# Editing a helical minibinder against a TXK-like tyrosine kinase

The starting design was a 92-residue minibinder that laid two helices against a tyrosine-protein kinase TXK-like sequence from Euteleostomi, possibly a single domain.

Target: MTRYVLDNQYTSSMGSRFPVKWSPPEVLHFNKFSNKSDVWSFGMLMWEVFSEGKTPFENRSNLEVVEEVTQGGRLYRPHRASAHIYNIMYRCWHERPHGRPSFSELLQIIRLITEEETDT

Starting design: SAEIRRAFELLIKYLSKAFTRFLARPAAAFLIIMAAADDDDEDEREELLRRYGANARLMQEIFEALLELLARRYRRRLRREDEDDDDDDDDQ

Folding the sequences together gives this model.
């Protein structure tokens, strides 16, 4: 269990060190962790990578991020991300967990896009 | 080349950061596997895989695919946008 392995860091999901800007709505509002909430966080990681290290929601407070994400606000397309790459991370941010791709689906999508990049 | 190396360094930096922020079992397991692979003890890697299971292997494959995608995009961008008007310091 993720809680068991990292219990000392995250026994309180809303503590001062909680990664609010990397968390989906169901974690922020109901503390409901799952593989699909991890997919959301993976989408945020992709955004950071293709933004060359920019901080998500820079200059926003944690409270502002919660409000923006709850209202459907999402990060913009990074300059380094093609439309296809942006689509991957955007799908990770589907409001409902079941609407997000699984990690197995993400692997397949990333590999397919990588094959397409060899021809451009 | 230097930009691919920089992108890899940034990814490693964010993987370390993500370990403490993204409590995803697959992501945490991947970071642990990669740390063990750096020291390259096969018994330690096998123990981590047993503890974290197929999700760790899936995450490892995902990050490797992402790194390959990133490398291809940086290489192609350098050729198209900068016209390659200087030779790199790397051996040709």
């Amino acid at each position: 269990m993720t809680r068991y392995v990292l219990d000392n860091q995250y026994t309180s999901s809303m503590g001062s060190r909680f990664p609010v800007k990397w968390s989906p709505p169901e974690v922020l509002h109901f503390n409901k962790f799952s593989n699909k909430s991890d997919v959301w966080s993976f989408g945020m990681l992709m955004w950071e990578v293709f933004s060359e290290g920019k901080t998500p929601f820079e200059n926003r407070s944690n409270l502002e991020v919660v409000e923006e994400v709850t209202q459907g606000g999402r990060l913009y397309r990074p300059h380094r991300a093609s439309a296809h790459i942006y689509n991957i991370m955007y799908r990770c941010w589907h409001e409902r967990p079941h609407g997000r791709p699984s990690f197995s689906e993400l692997l397949q999508i990333i590999r397919l896009i990588t094959e397409e990049e060899t021809d451009t | 080349s230097a930009e691919i190396r920089r992108a890899f360094e940034l990814l490693i930096k964010y993987l370390s950061k993500a370990f403490t922020r993204f409590l995803a079992r697959p992501a945490a397991a991947f970071l642990i596997i990669m740390a063990a692979a750096d020291d390259d003890d096969e018994d330690e890697r096998e123990e981590l895989l047993r503890r974290y299971g197929a999700n760790a292997r899936l995450m490892q494959e995902i990050f490797e695919a992402l790194l390959e995608l990133l490398a291809r995009r940086y290489r192609r961008r350098l050729r198209r946008e900068d016209e390659d008007d200087d030779d790199d310091d790397d051996d040709q």

Binder helix 2 set Ile62, Leu66 and Leu69 along a hydrophobic surface that included target Phe42, Phe50, Phe103 and Leu107, while helix 1 reached target Trp22, Asp38 and Gly53. All structures and changes in binding came from computation, not experiment. Each trial edited the working design, the best binder up to that point, and was ranked against it.

## Trial 1: arginine 25 to lysine, leucine 69 to glutamine

These edits ranked lower and left the binder's placement uncertain. Arg25 had hydrogen-bonded through its backbone to target Asp38, and Leu69 had rested against target Phe50 and Ile85. Polar glutamine may have suited those nonpolar neighbours poorly.

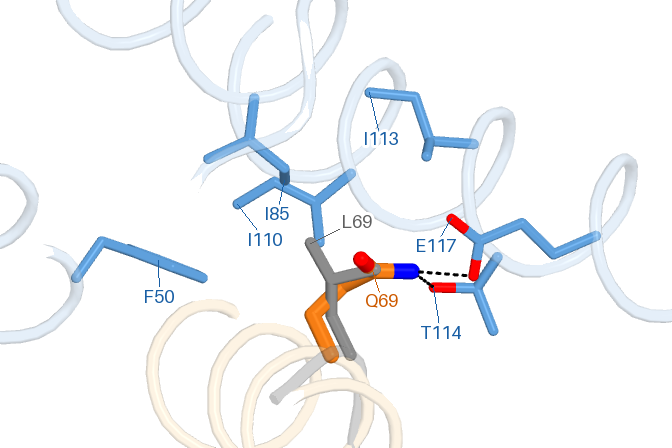
Leucine 69 to glutamine, with the old side chain gray, the new one orange, and target residues including Phe50 and Ile85 blue. Each close-up shows one of several predicted models, with close polar atoms joined by dashes; only those that persist from model to model count as bonds in the text.

## Trial 2: isoleucine 62 to phenylalanine, tyrosine 74 to phenylalanine

The pair ranked far lower, yielding no reliable complex. Ile62 had nestled among target Phe42, Phe103 and Leu107, whereas Tyr74 only grazed target Glu52. Crowding by a ring at position 62 was a plausible but unisolated cause.

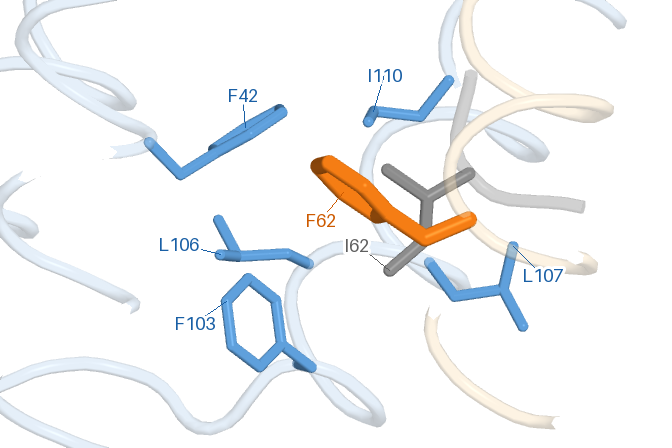
Isoleucine 62 to phenylalanine, with target Phe42, Phe103 and Leu107.

## Trial 3: tyrosine 14 to alanine, leucine 58 to aspartate

This variant ranked lower and could not be placed reliably. Alanine removed the side chain that hydrogen-bonded to the backbone of target Gly53, and aspartate put charge where leucine had met target Phe103 and Leu107. Either could have been costly.

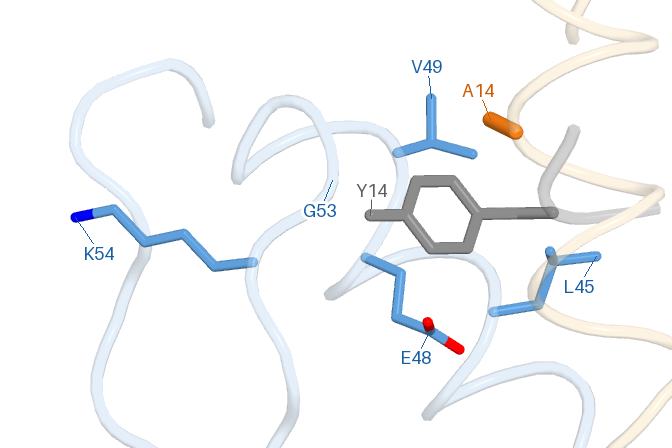
Tyrosine 14 to alanine, with target Val49 and Gly53.

## Trial 4: leucine 15 to methionine, phenylalanine 22 to leucine, glutamate 68 to methionine

Together these ranked lower, with no dependable arrangement. Leu15 had touched target Leu45, Phe22 had met target Trp22 and Ser41, and Glu68 was peripheral. Losing the aromatic ring may have loosened helix 1.

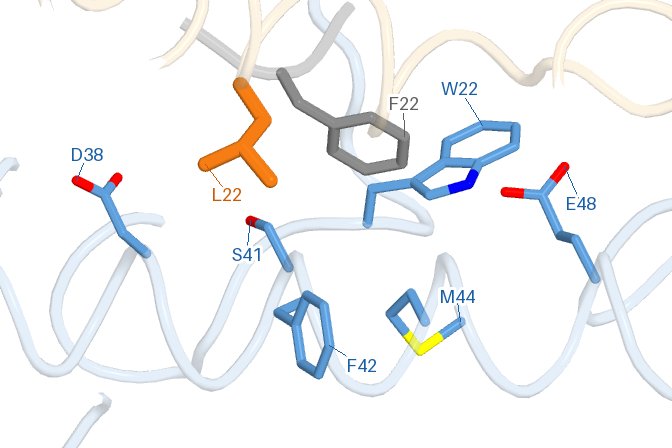
Phenylalanine 22 to leucine, with target Trp22, Ser41 and Phe42.

## Trial 5: arginine 21 to isoleucine, arginine 73 to glutamate

The ranking was essentially unchanged, and neither edit was kept. Position 73 traded a salt bridge with target Glu117 for a like-charge approach. The binder shifted, Ile21 met target Trp22 and Ser41, and binder Phe22 gained target Asp38 and Phe42, perhaps compensating.

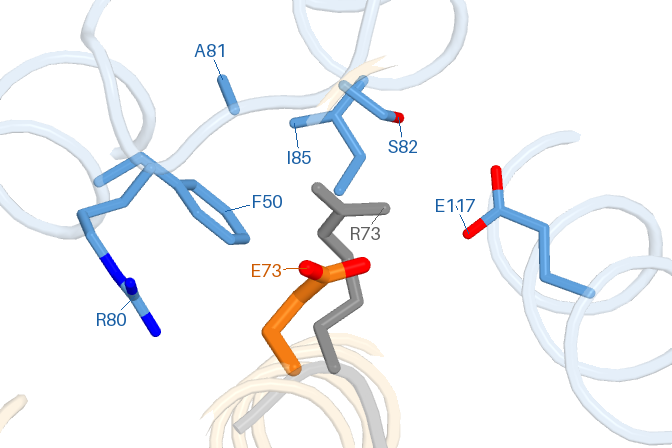
Arginine 73 to glutamate, with target Arg80 and Glu117.

## Trial 6: arginine 25 to tyrosine, leucine 58 to phenylalanine, glutamate 68 to glycine

The combination ranked far lower, its position unresolved. Rings replaced Arg25 beside target Asp38 and Leu58 beside target Phe103. They may have fitted poorly, and glycine may have destabilized helix 2.

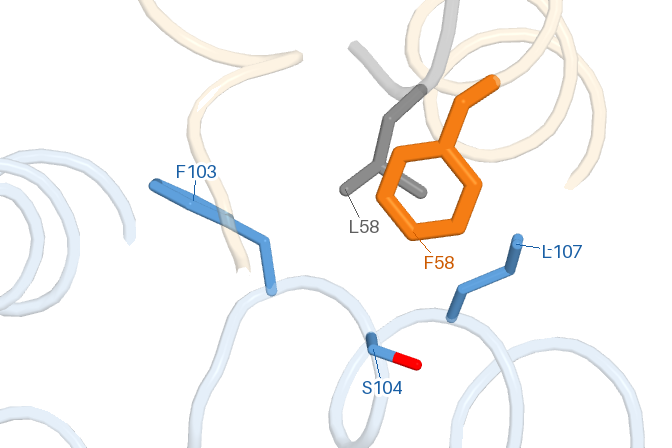
Leucine 58 to phenylalanine, with target Phe103, Ser104 and Leu107.

## Trial 7: arginine 25 to serine, leucine 58 to phenylalanine, arginine 77 to glutamate

This set ranked lower and gave no trustworthy placement. Glutamate could in principle have relieved repulsion from target Arg80, but any benefit was apparently outweighed, perhaps by the edits beside target Asp38 and Phe103.

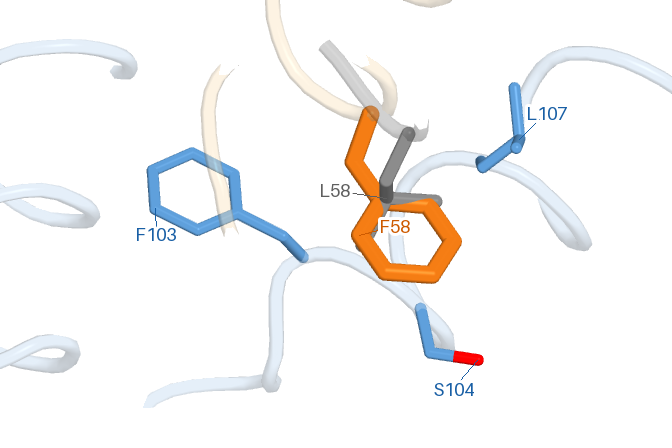
Leucine 58 to phenylalanine, with target Phe103, Ser104 and Leu107.

## Trial 8: isoleucine 33 to arginine, arginine 51 to glutamine

These edits ranked higher and entered the working design. Neither position held a steady target contact before or after, so their contacts did not explain the gain. The binder shifted: its Arg21 formed a salt bridge with target Glu48, and its Leu15 and Phe22 reached target Val49 and Phe42, while some other contacts lapsed.

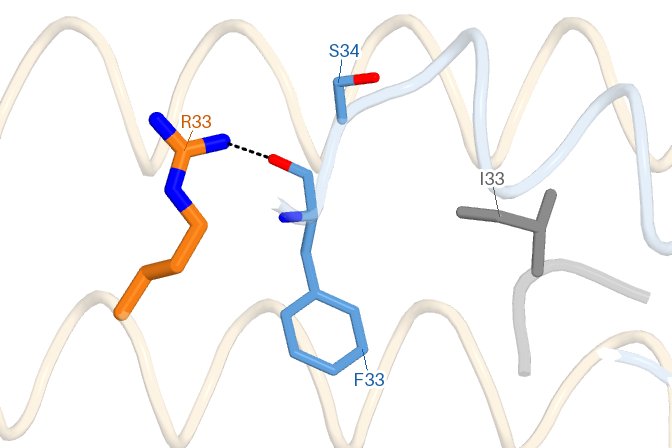
Isoleucine 33 to arginine, with target Phe33 and Ser34 and the old binder overlaid on the new pose.

## Trial 9: tyrosine 14 to histidine, alanine 18 to tyrosine

The result ranked about level and was set aside. His14 lost contact with target Gly53, while Tyr18 leaned against target Leu45 and Glu48, which alanine had scarcely reached. The effects may have cancelled.

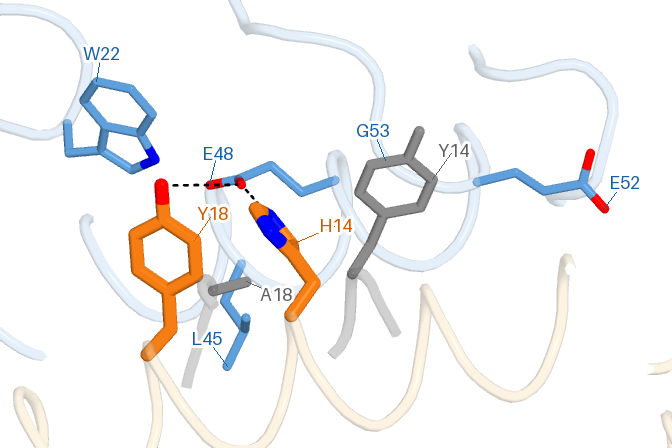
Tyrosine 14 to histidine and alanine 18 to tyrosine, with target Leu45, Glu48 and Gly53.

## Trial 10: tyrosine 14 to tryptophan, phenylalanine 19 to leucine, glutamate 61 to aspartate

The ranking hardly moved, so the working design stood. Trp14 and Asp61 preserved contacts with target Gly53 and Leu107, and Leu19 gave up only a marginal touch on target Leu45, consistent with conservative replacements.

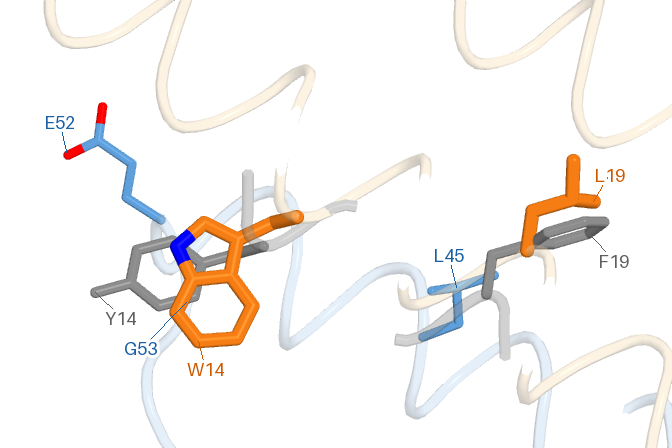
Tyrosine 14 to tryptophan and phenylalanine 19 to leucine, with target Leu45 and Gly53.

## Trial 11: proline 26 to glutamine

This single edit ranked far higher and was kept. Gln26 retained proline's contact with target Asp38 and added a hydrogen bond to it, while binder Ile32 and Arg33 settled against the target loop at Phe33. The gain may have reflected the new bond, a more regular helix 1 without proline, or both.

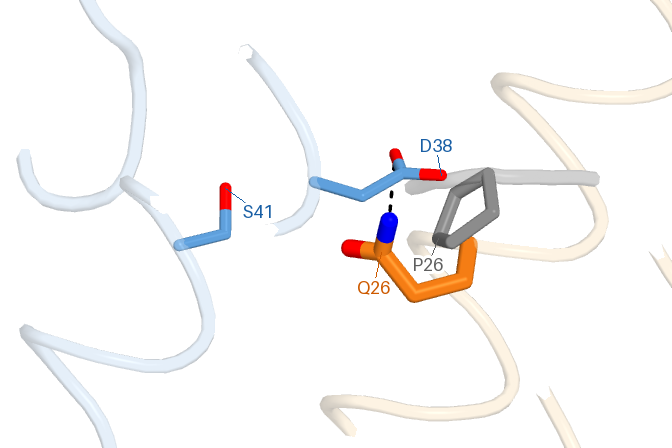
Proline 26 to glutamine, with target Asp38 and Ser41.

## Trial 12: isoleucine 62 to glutamate

Glutamate ranked far lower, and no credible complex emerged. Ile62 had been surrounded by target Phe42, Phe103, Leu106, Leu107 and Ile110. Burying a carboxylate there would probably strip away its water without offering a polar partner.

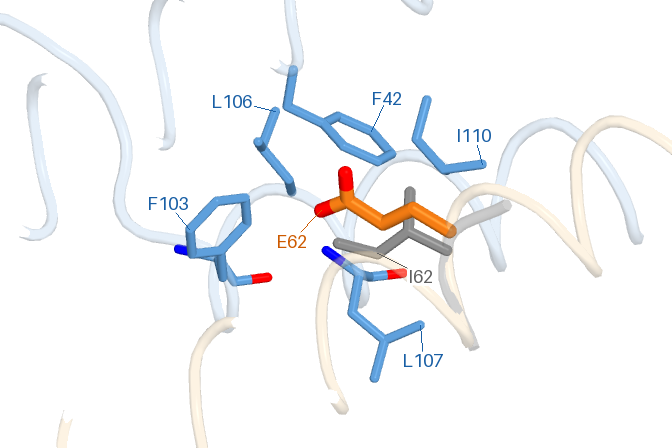
Isoleucine 62 to glutamate, overlaid on the earlier pose, with target Phe42, Phe103 and Ile110.

## Trial 13: leucine 11 to methionine, alanine 36 to arginine

The pair ranked higher and was carried forward. Leu11 had touched target Glu52, whereas flexible Met11 reached nonpolar target Val49 and Phe50. Arg36, unlike alanine, engaged target Phe33 and hydrogen-bonded to the backbone of target Asn31. Either edit could have helped, although binder Gln26 lost its hydrogen bond to target Asp38.

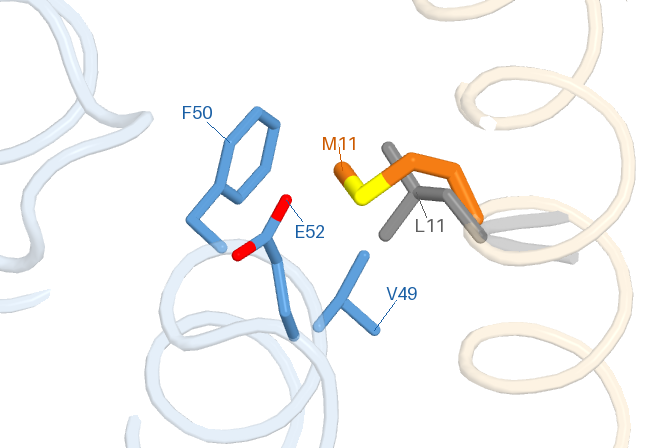
Leucine 11 to methionine, with target Val49, Phe50 and Glu52 and the old binder overlaid on the new pose.

## Trial 14: tyrosine 14 to lysine, methionine 59 to serine, aspartate 90 to alanine

All three were adopted after ranking higher together. Lys14 kept contact with target Gly53 but not Glu52, position 59 exchanged target Phe103 for Phe42, and position 90 still had no steady partner. Binder Arg33 and Gln51 regained hydrogen bonds to target Asn35, lost in the preceding trial. Smaller serine may have let binder Asn55 reach target Phe103, but no edit was isolated.

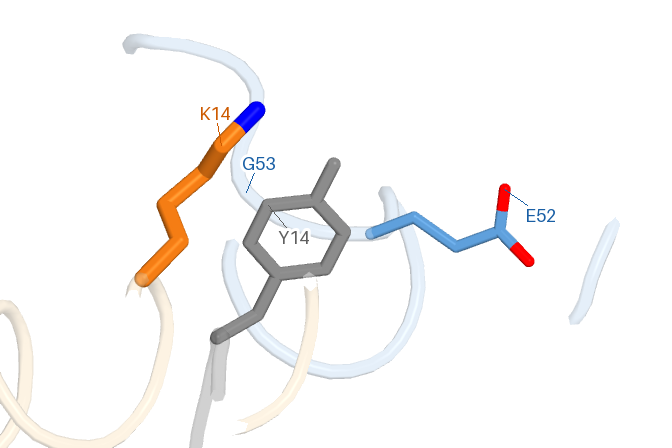
Tyrosine 14 to lysine, with target Glu52 and Gly53.

## Trial 15: phenylalanine 22 to isoleucine, phenylalanine 63 to methionine

Replacing both rings ranked lower. Ile22 kept target Phe42 and gained Asp38 but lost Ser41, Leu45 and Phe103, while position 63 moved from target Val49 to Phe42. The binder shifted, suggesting that the smaller side chains filled this surface less well.

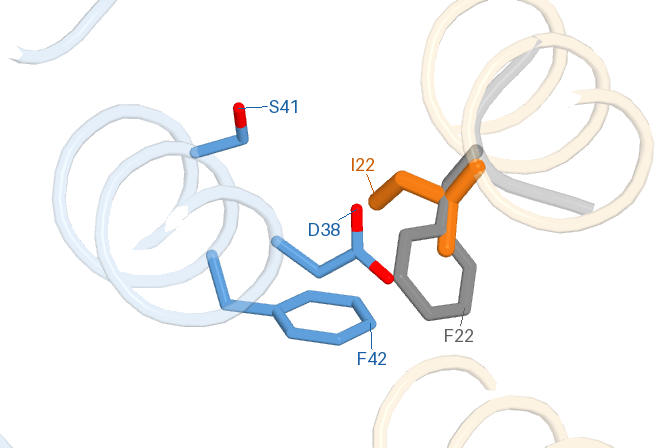
Phenylalanine 22 to isoleucine, with target Asp38, Ser41 and Phe42 and the old binder overlaid on the new pose.

## Trial 16: alanine 18 to leucine, isoleucine 62 to proline

This variant ranked far lower and lacked a reliable placement. Ala18 had only brushed target Leu45 and Glu48, and that position had earlier tolerated tyrosine. Proline was therefore the likelier cause, since it could distort helix 2 and underfill the pocket by target Phe42 and Phe103.

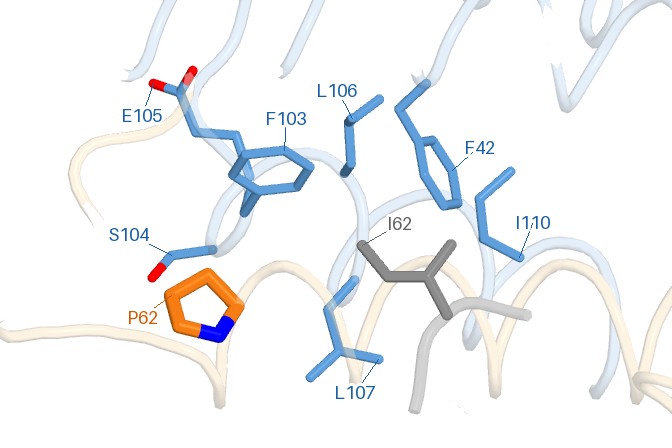
Isoleucine 62 to proline, overlaid on the earlier pose, with target Phe42, Phe103 and Leu107.

## The final design and what the predictions favored

The design from trial 14 was the best overall and ranked far higher than the start. It carried Met11, Lys14, Gln26, Arg33, Arg36, Gln51, Ser59 and Ala90.

Final design: SAEIRRAFELMIKKLSKAFTRFLARQAAAFLIRMARADDDDEDEREELLRQYGANARLSQEIFEALLELLARRYRRRLRREDEDDDDDDADQ

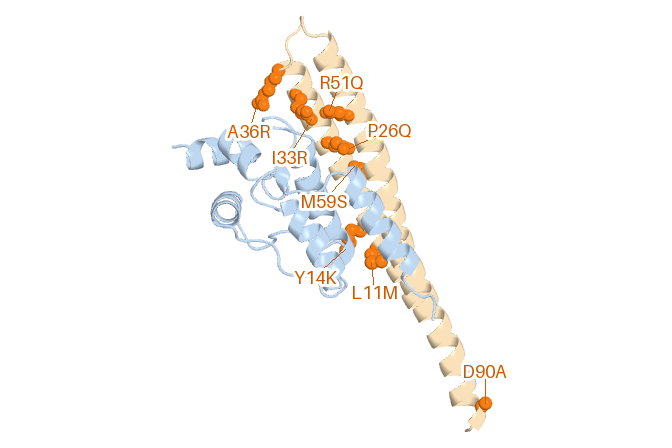
The final complex, with the target pale blue, the binder pale orange and side chains that differ from the start as orange spheres.

The predictions favored a hydrophobic centre: aliphatic Ile62 in the pocket around target Phe42 and Phe103, aromatic Phe22 beside it, and binder Leu58, Leu66 and Leu69 along helix 2. Polar residues lined the edges, where binder Arg21, Glu61 and Arg73 paired with target Glu48, Arg111 and Glu117.

They also favored glutamine over proline at binder position 26, although its hydrogen bond did not persist. Long polar side chains at 33, 36 and 51, facing target Asn31 to Asn35, accompanied gains in predicted binding, but only in combinations. Position 14 accommodated several large side chains.

The predictions argued most strongly against glutamate at binder position 62. Combined edits also cautioned against proline or phenylalanine there, against removing the ring at 22, and against replacing Arg25 or Leu58.